The binder covered a largely nonpolar surface on a GYD domain-containing protein from Alphaproteobacteria. Helices rich in alanine, leucine and isoleucine formed most of it, with a glutamate at one edge and a loop containing two glycines at another.

Target sequence: MTIYISQGRYTTAAIKGMSARPEDRSEAVAELFAAAGARLISWYLTLGPYDWLIIAEAPDEPTMISAVLAAAAGGSLSDITTTVALTASDTAKAFQRAGELTQKFRSAGRADYYGVGIDSASDIQ

Starting design, an 86-residue minibinder: MSPAELRALIERESEQAAADADAYLRRAGYTDEGERAIFRRIVRKIGRGQELTVEEIPQLVPFVSAMSRRDLHALWRQVLRVASMN

Folding the sequences together gives this model.
């Protein structure tokens, strides 16, 4: 099971609907995630450029995407981004590993890089 | 844009998303028209801003799971863009 963080905005229609009929939809969203094979961990209303943030657990990216698509189907959500999240422990291991690889790469391969050069023709992608 | 023009746009974009989803499923090895028809219907519902039923939600997962990451991300962006027009 992998942790995912998703955030986004509400559509104008959703904001109007929630203002007219306020409700706690956390249980409904949790059931929807469970039906897709995911698990809703947390839901937040957020301030700033986004309106909501969720934390969920899913076995893989396709399962998480399916849960988010199902949640979006009612037309309430927009500007949705979803990313995998690592624990603080896993983050520390990732940075340590990257530091080790960068040091090896600098000591071993630097001369070959300068022999190729980055010409103007090759750096347009 | 008038409300009628917006509704027509959403309908066209939902149909296009369903057609693209069909092509992605064909690439993923789904040769059965009946199975692809189920997925196309679900994609249209999402684009039209219609909620999925409890029974439809688990049907989505195997189709999404079969796609390549590239096709899945293309479908994701397209469908969510259309859904947000509602």
């Amino acid at each position: 099971m992998t942790i995912y963080i998703s955030q986004g905005r509400y559509t104008t229609a959703a904001i109007k609907g929630m203002s007219a009929r306020p409700e706690d939809r956390s249980e409904a969203v949790a059931e929807l995630f469970a039906a897709a094979g995911a698990r809703l961990i947390s839901w937040y209303l957020t301030l700033g450029p986004y309106d909501w943030l969720i934390i969920a657990e899913a076995p893989d990216e396709p399962t998480m995407i399916s849960a988010v698509l199902a949640a979006a189907a009612g037309g309430s959500l927009s500007d949705i981004t979803t990313t995998v999240a690592l624990t603080a422990s896993d983050t520390a291991k990732a940075f340590q590993r990257a530091g080790e690889l960068t040091q090896k790469f600098r000591s071993a391969g630097r001369a070959d890089y300068y022999g190729v050069g980055i010409d103007s023709a090759s750096d347009i992608q | 844009m008038s409300p009628a023009e917006l509704r027509a746009l959403i309908e066209r974009e939902s149909e296009q998303a369903a057609a693209d989803a069909d092509a992605y499923l064909r690439r993923a090895g789904y040769t059965d028209e009946g199975e692809r028809a189920i997925f196309r219907r679900i994609v249209r519902k999402i684009g039209r801003g219609q909620e999925l039923t409890v029974e439809e939600i688990p049907q989505l997962v195997p189709f999404v799971s079969a796609m390549s990451r590239r096709d899945l991300h293309a479908l994701w962006r397209q469908v969510l863009r259309v859904a947000s027009m509602n």

All structures were computed, and each outcome was inferred from a model's rating of the interface rather than measured. Each trial edited the parent, meaning the best design up to that point.

## Trial 1: G49H, L80I, A83Y

Together, G49H, L80I and A83Y were predicted to diminish binding. The binder's loop residue His49 settled against target Gly75, and Tyr83 in helix 4 hydrogen-bonded to the target backbone at Ala72 and Leu77. However, binder Leu80 had rested on target Leu69 and Ile80, whereas isoleucine, which branches nearer the backbone, only grazed Leu69. Binder Ile46, Val79 and Ser84 also lost contacts, and these losses may have outweighed the gains.

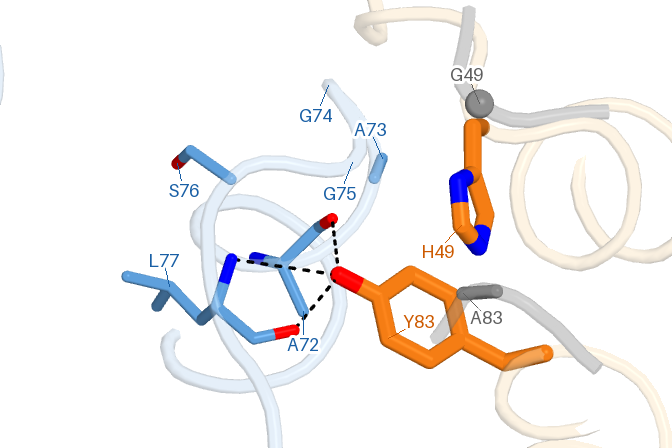
A83Y and G49H beside target Ala72 to Leu77, with old side chains gray, new ones orange and target residues blue. Here and below, any dashes link polar atoms that lie close in one sampled model; a bond that most other predictions lack is treated as absent in the text.

## Trial 2: E51Q, L52M, N86D

The variant carrying E51Q, L52M and N86D underperformed the parent in silico. In the binder's loop, Gln51 gained contact with target Gly74, and Met52 covered target Ala70 and Ala73 as leucine had. The binder's last residue lost a faint contact with target Ala13. These small shifts did not explain the decline.

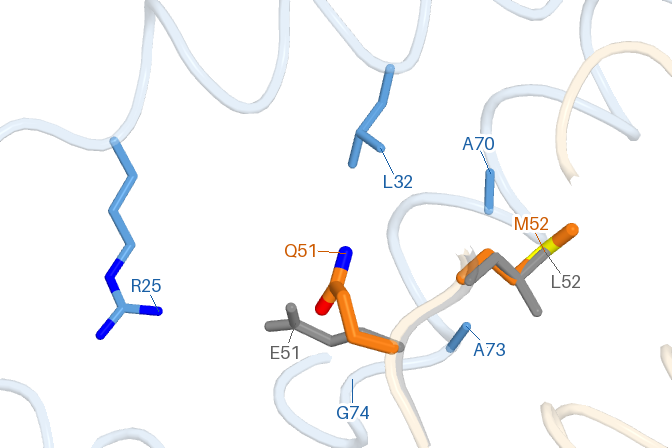
L52M and E51Q with target Ala70, Ala73 and Gly74.

## Trial 3: G49V, Q50Y, R69K

Predicted affinity fell steeply with G49V, Q50Y and R69K, and the binder could no longer be placed reliably. In the parent, Gln50 shared a backbone hydrogen bond with target Ala73, and Arg69 in helix 4 formed a salt bridge with target Glu61. Replacing the flexible Gly49 may have distorted the binder's loop, or the shorter lysine may have paired less well.

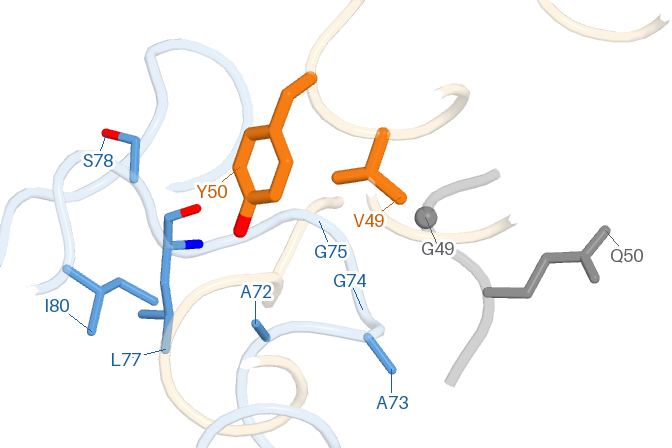
Q50Y and G49V, laid onto the parent's pose, near target Ala73, Gly74 and Gly75.

## Trial 4: L80Y

L80Y alone was inferior by the score. Tyrosine kept this helix 4 position's contacts with target Leu69 and Ile80 and added Ala72. Binder helix 3 gained contacts too, but binder His73 lost its hydrogen bond to target Glu61, and binder Leu72 and Trp76 parted from target Pro62 and Ile65, respectively. The larger ring plausibly shifted the rest of its helix.

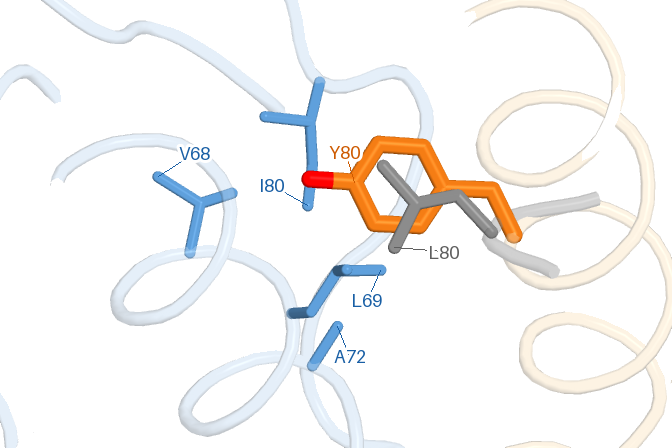
L80Y among target Val68, Leu69, Ala72 and Ile80.

## Trial 5: L52Y, S84N

The pair L52Y and S84N was predicted to be very harmful and gave no dependable complex. The parent's Leu52 lay over target Ala70 and Ala73, while its Ser84, late in helix 4, met target Ser78. Both replacements were larger and could have crowded these contacts, though their effects could not be separated.

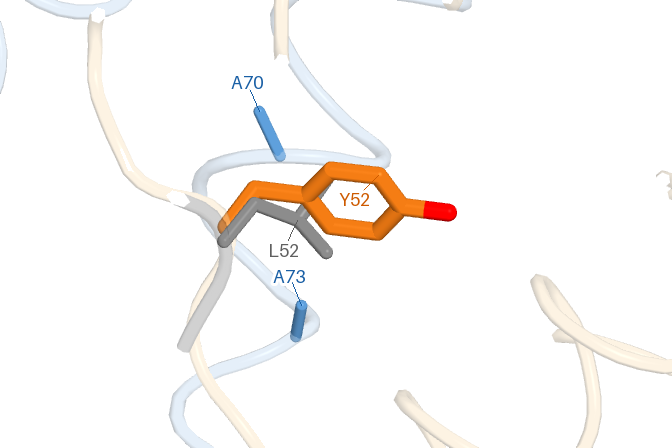
L52Y opposite target Ala70 and Ala73.

## Trial 6: L72D, V79W

With L72D and V79W, the design underperformed by a wide margin in silico, and its position on the target became uncertain. Both edits altered nonpolar contacts of helix 4, where binder Leu72 had met target Pro62 and Ile65, and binder Val79 target Leu69. Burying aspartate costs it its surrounding water, and tryptophan needs far more room than valine, so either could have been responsible.

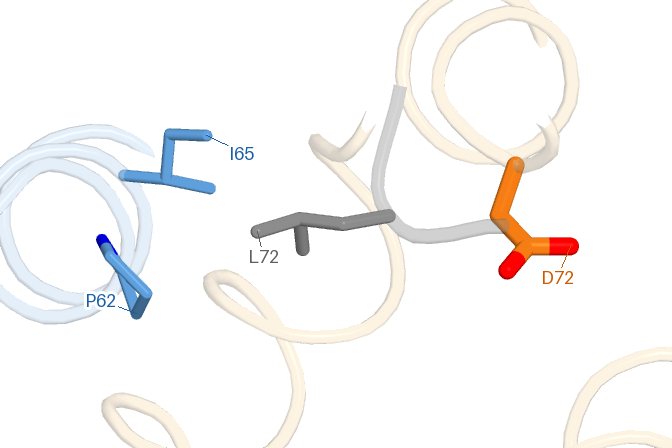
L72D, superimposed on the parent's pose, with target Pro62 and Ile65.

## Trial 7: I46V, L60F, H73I

I46V, L60F and H73I were predicted to diminish binding greatly, leaving no trustworthy arrangement to inspect. In the parent, Ile46 of helix 2 touched target Ala73, Leu60 of helix 3 touched target Ser66, and His73 of helix 4 hydrogen-bonded to target Glu61. An isoleucine side chain cannot make that bond, although the altered packing at the other two sites may also have mattered.

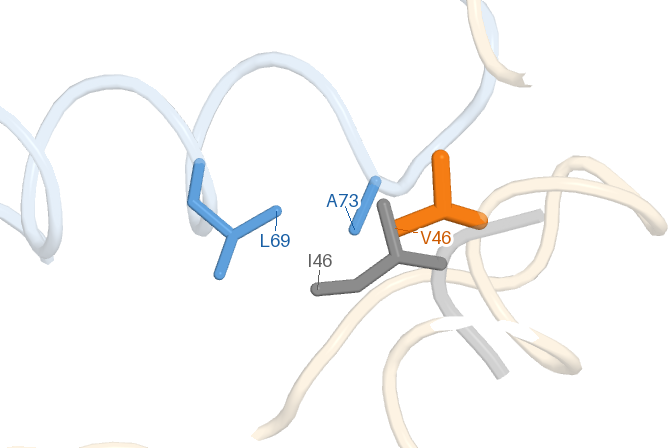
I46V near target Leu69 and Ala73.

## Trial 8: E51F, L52K

Combining E51F with L52K gave a design far inferior by the score, with no settled binding mode. The parent's Glu51 had only skimmed target Arg25, Ala73 and Gly74, whereas its Leu52 covered target Ala70 and Ala73. Those methyl groups offer nothing to compensate a charge, which made lysine a plausible cause.

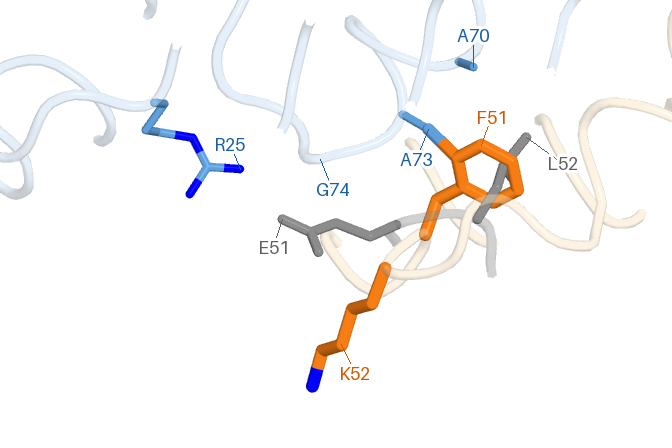
E51F and L52K with target Arg25, Ala70, Ala73 and Gly74.

## Trial 9: N86H

N86H was predicted to be harmless but brought no gain, so the parent stayed. At the binder's C-terminus, asparagine had brushed target Ala13, and histidine extended this to target Thr11, Thr12 and Gly75. All these contacts were glancing, which probably explained their lack of effect.

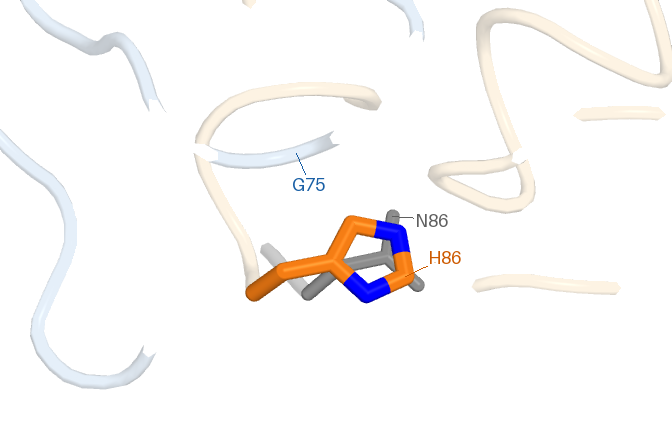
N86H beside target Gly75.

## Trial 10: H73R

The single edit H73R sent predicted affinity sharply down. Binder His73 had hydrogen-bonded to target Glu61, but the arginine variant could not be docked with confidence. Although arginine complements glutamate in charge, it may have been too long for the site, or been repelled by binder Arg69, which already paired with that glutamate.

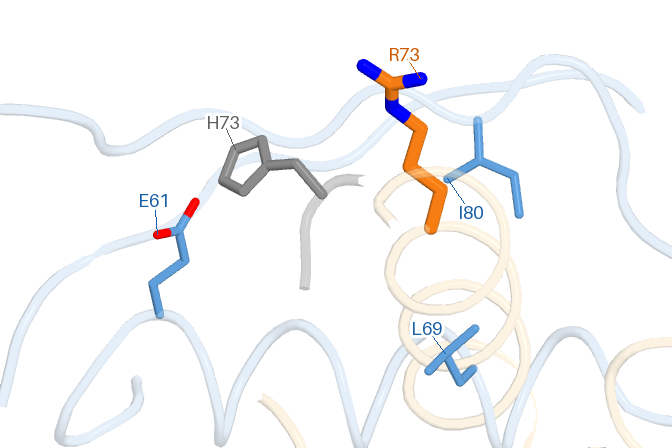
H73R, laid onto the parent's pose, with target Glu61, Leu69 and Ile80.

## Trial 11: E51F, V54A

E51F and V54A together were predicted to boost binding, and both were carried forward. Where binder Glu51 had scarcely reached the target, Phe51 lay against target Gly74, whose lack of a side chain can let a flat ring approach the backbone. Binder position 54, also in the loop, made no lasting contact before or after, though an indirect contribution remained possible.

Elsewhere, binder Val64 gained target Ile65 and binder Ser65 gained target Pro62, while binder Leu72 and Val79 lost target Pro62 and Leu69, respectively. The result also pointed to L52K as the likelier problem in trial 8.

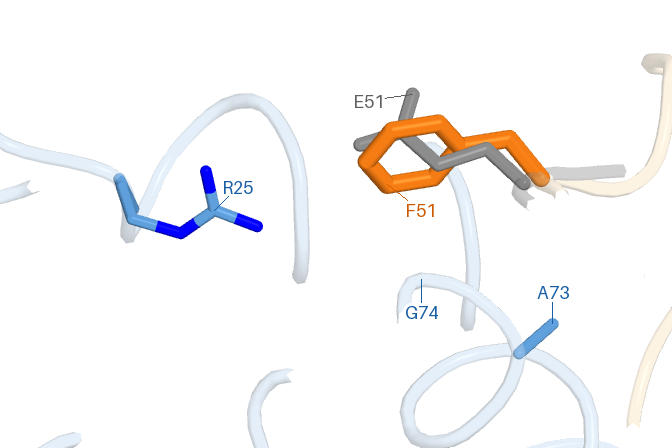
E51F near target Arg25, Ala73 and Gly74.

## Trial 12: V64L

Predicted affinity rose with V64L, and the variant became the parent. In helix 3, leucine kept valine's contacts with target Pro62 and Ile65 and also reached Ser66. Binder Leu72 regained target Pro62, and binder Val79 regained target Leu69. The longer side chain probably filled the space better, and leucine's greater preference for helices may have helped.

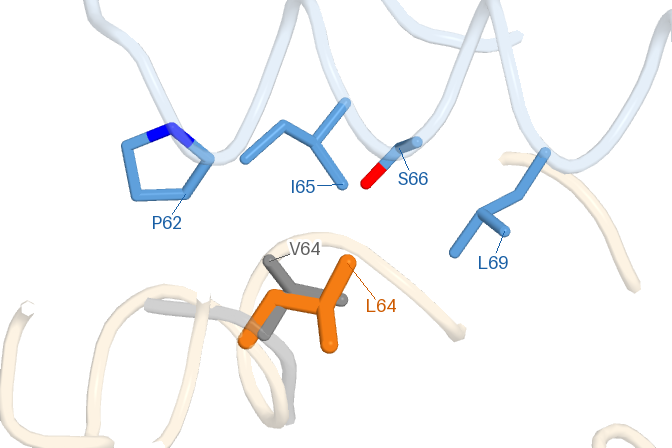
V64L against target Pro62, Ile65, Ser66 and Leu69.

## Trial 13: P58M, L60Q

P58M with L60Q was predicted to be highly harmful, and no credible complex emerged. Within binder helix 3, Pro58 had only grazed target Ala35, while Leu60 rested against target Ser66. Glutamine may have been too polar for that position, or removing proline may have loosened the local backbone.

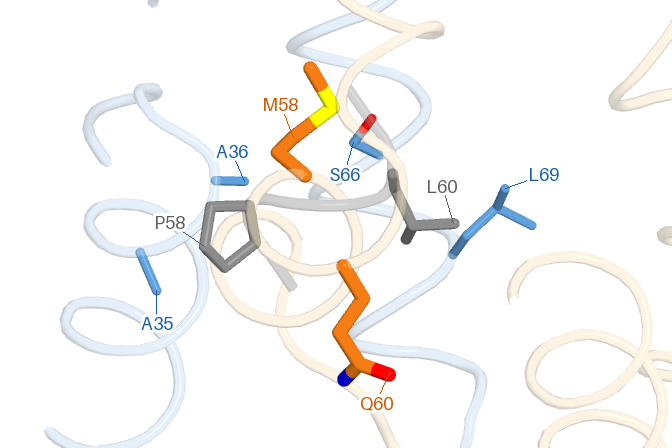
P58M and L60Q, overlaid on the parent's pose, with target Ala35, Ala36, Ser66 and Leu69.

## Trial 14: N86H

Tried on the newer parent, N86H left predicted affinity essentially unchanged and was not kept. Binder Asn86 had lightly touched target Ala13 and Gly75, and histidine made firmer contact with Gly75. Chain ends are often mobile, so a contact there may have been worth little.

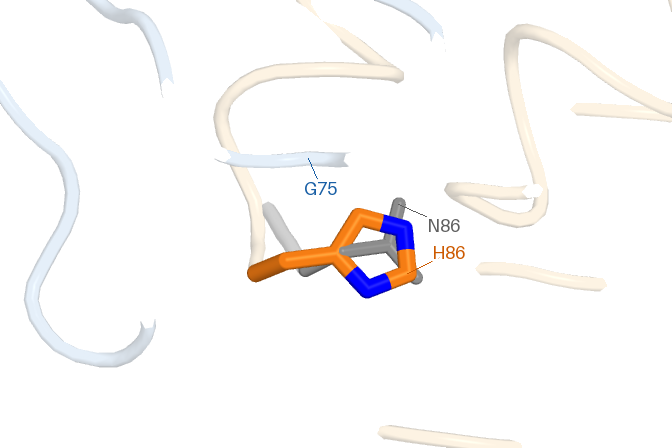
N86H next to target Gly75.

## Trial 15: F39L, W76E, N86H

The design with F39L, W76E and N86H outperformed the parent in silico, and all three edits were retained. In helix 4, Trp76 had spanned target Ile65, Val68, Leu69 and Thr82, whereas Glu76 touched only Ile65, and binder Leu80 now reached target Val68. Binder His86 met target Gly75, and position 39 in helix 2 had no stable target contact in either form.

Since N86H alone had been neutral, the gain probably involved the other edits. Removing the bulky indole may have let helix 4 settle, or Leu39 may have adjusted the binder's own packing; the contacts did not decide the matter.

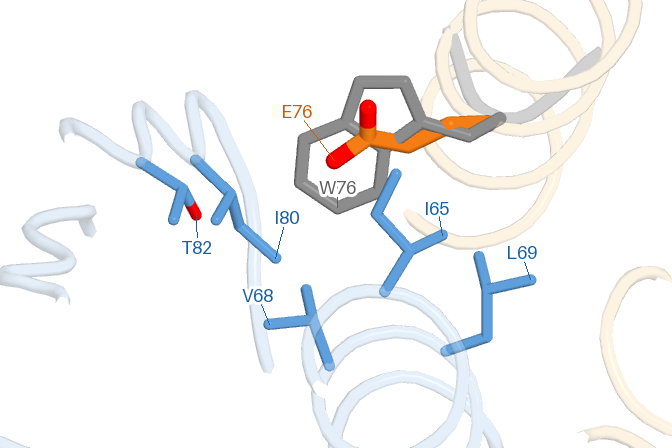
W76E with target Ile65, Val68, Leu69, Ile80 and Thr82.

## Trial 16: Q50H, L64F, L80P

Q50H, L64F and L80P made the design much inferior by the score, and its placement was unresolved. Binder Leu80 had covered target Val68, Leu69 and Ile80, and proline could both remove that packing and disrupt helix 4. Phenylalanine may also have overfilled the space beside target Ile65 and Ser66, while the third edit changed the binder residue whose backbone bonded to target Ala73.

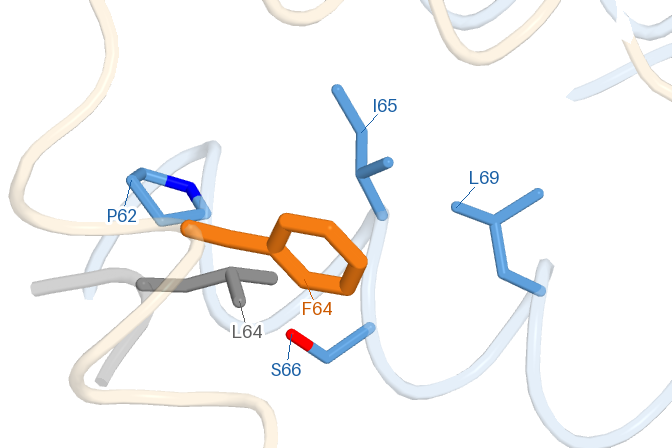
L64F near target Pro62, Ile65, Ser66 and Leu69.

## Trial 17: E76D

E76D was predicted to diminish binding severely, with no reliable bound structure. Binder Glu76 had leaned on target Ile65, and aspartate offered the same charge on a side chain one methylene shorter. Negative charge alone therefore seemed insufficient. Both glutamate and the earlier tryptophan have longer reach and suit a helix better than aspartate, which may explain why they were tolerated.

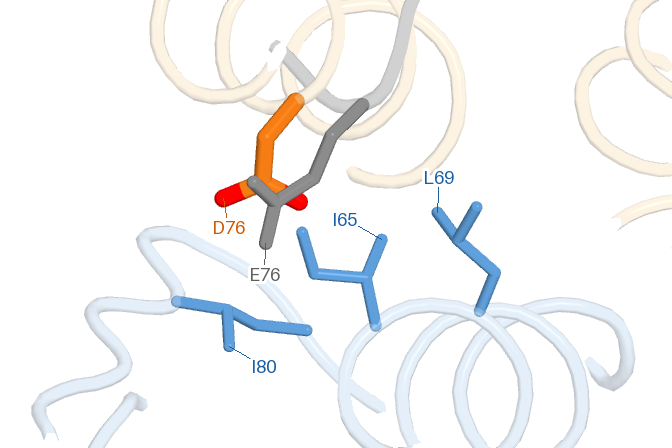
E76D beside target Ile65, Leu69 and Ile80.

## Trial 18: F51E, H86N

Under F51E and H86N, which restored two starting residues, predicted affinity fell a long way and the binding geometry became doubtful. Binder Phe51 and His86 had contacted target Gly74 and Gly75, respectively. The earlier neutral exchanges at position 86 suggested that losing the phenyl ring mattered more, although neither reversal was tested alone on this parent.

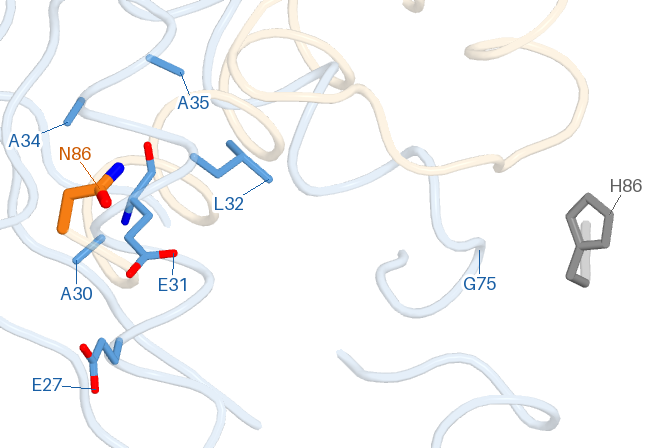
H86N, laid onto the parent's pose, with target Glu27, Glu31, Ala35 and Gly75 among the residues drawn.

## Trial 19: Q50M, L52F, I57W

The set Q50M, L52F and I57W underperformed heavily in silico and yielded no convincing complex. Binder Ile57 in helix 3 had nestled among target Leu32, Ala35, Ala36 and Ala70, with binder Leu52 over target Ala70 and Ala73. The aromatic replacements may have been too large, perhaps also straining the backbone bond from binder position 50 to target Ala73.

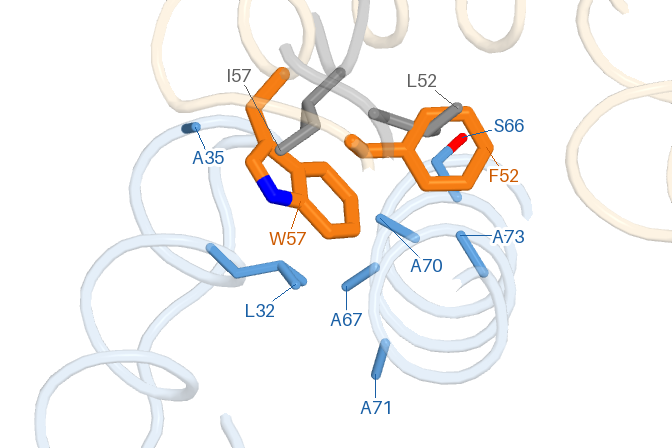
I57W and L52F with target Leu32, Ala35, Ala70 and Ala73.

## The resulting design

The best design came from trial 15 and carried F39L, E51F, V54A, V64L, W76E and N86H. It was far superior to the start by the score, and its interface was predicted with confidence.

Final sequence: MSPAELRALIERESEQAAADADAYLRRAGYTDEGERAILRRIVRKIGRGQFLTAEEIPQLVPFLSAMSRRDLHALERQVLRVASMH

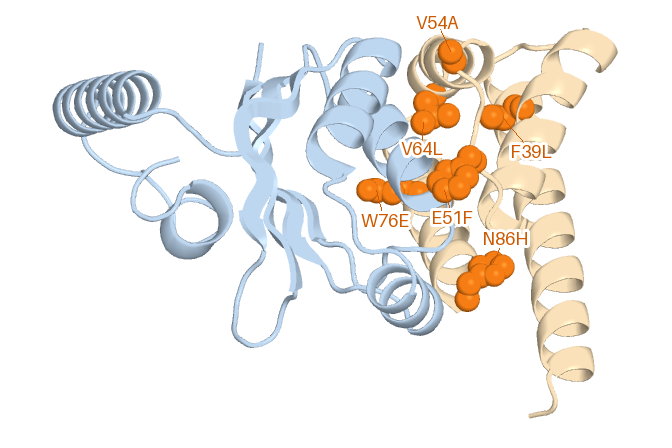
The whole final complex, with the target pale blue, the binder pale orange and side chains that differ from the start as orange spheres.

The predictions favored medium-sized aliphatic side chains across this surface: binder Leu52 and Ile57 on the alanine-rich patch, Leu60 and Leu64 by target Ser66, Leu72 by target Pro62 and Ile65, and Ile46, Val79 and Leu80 around target Leu69. Single edits supported leucine over valine at binder position 64 and over tyrosine at 80.

At the edges, the favored binder engaged target Glu61 through Arg69 and His73, bonded to target Ala73 through the backbone of Gln50, and laid the ring of Phe51 against target Gly74. The clearest substitutions to avoid were arginine at binder position 73 and aspartate at 76. Combined edits argued, less directly, against charge at 52 or 72, aromatic bulk at 52 or 57, and proline within helix 4.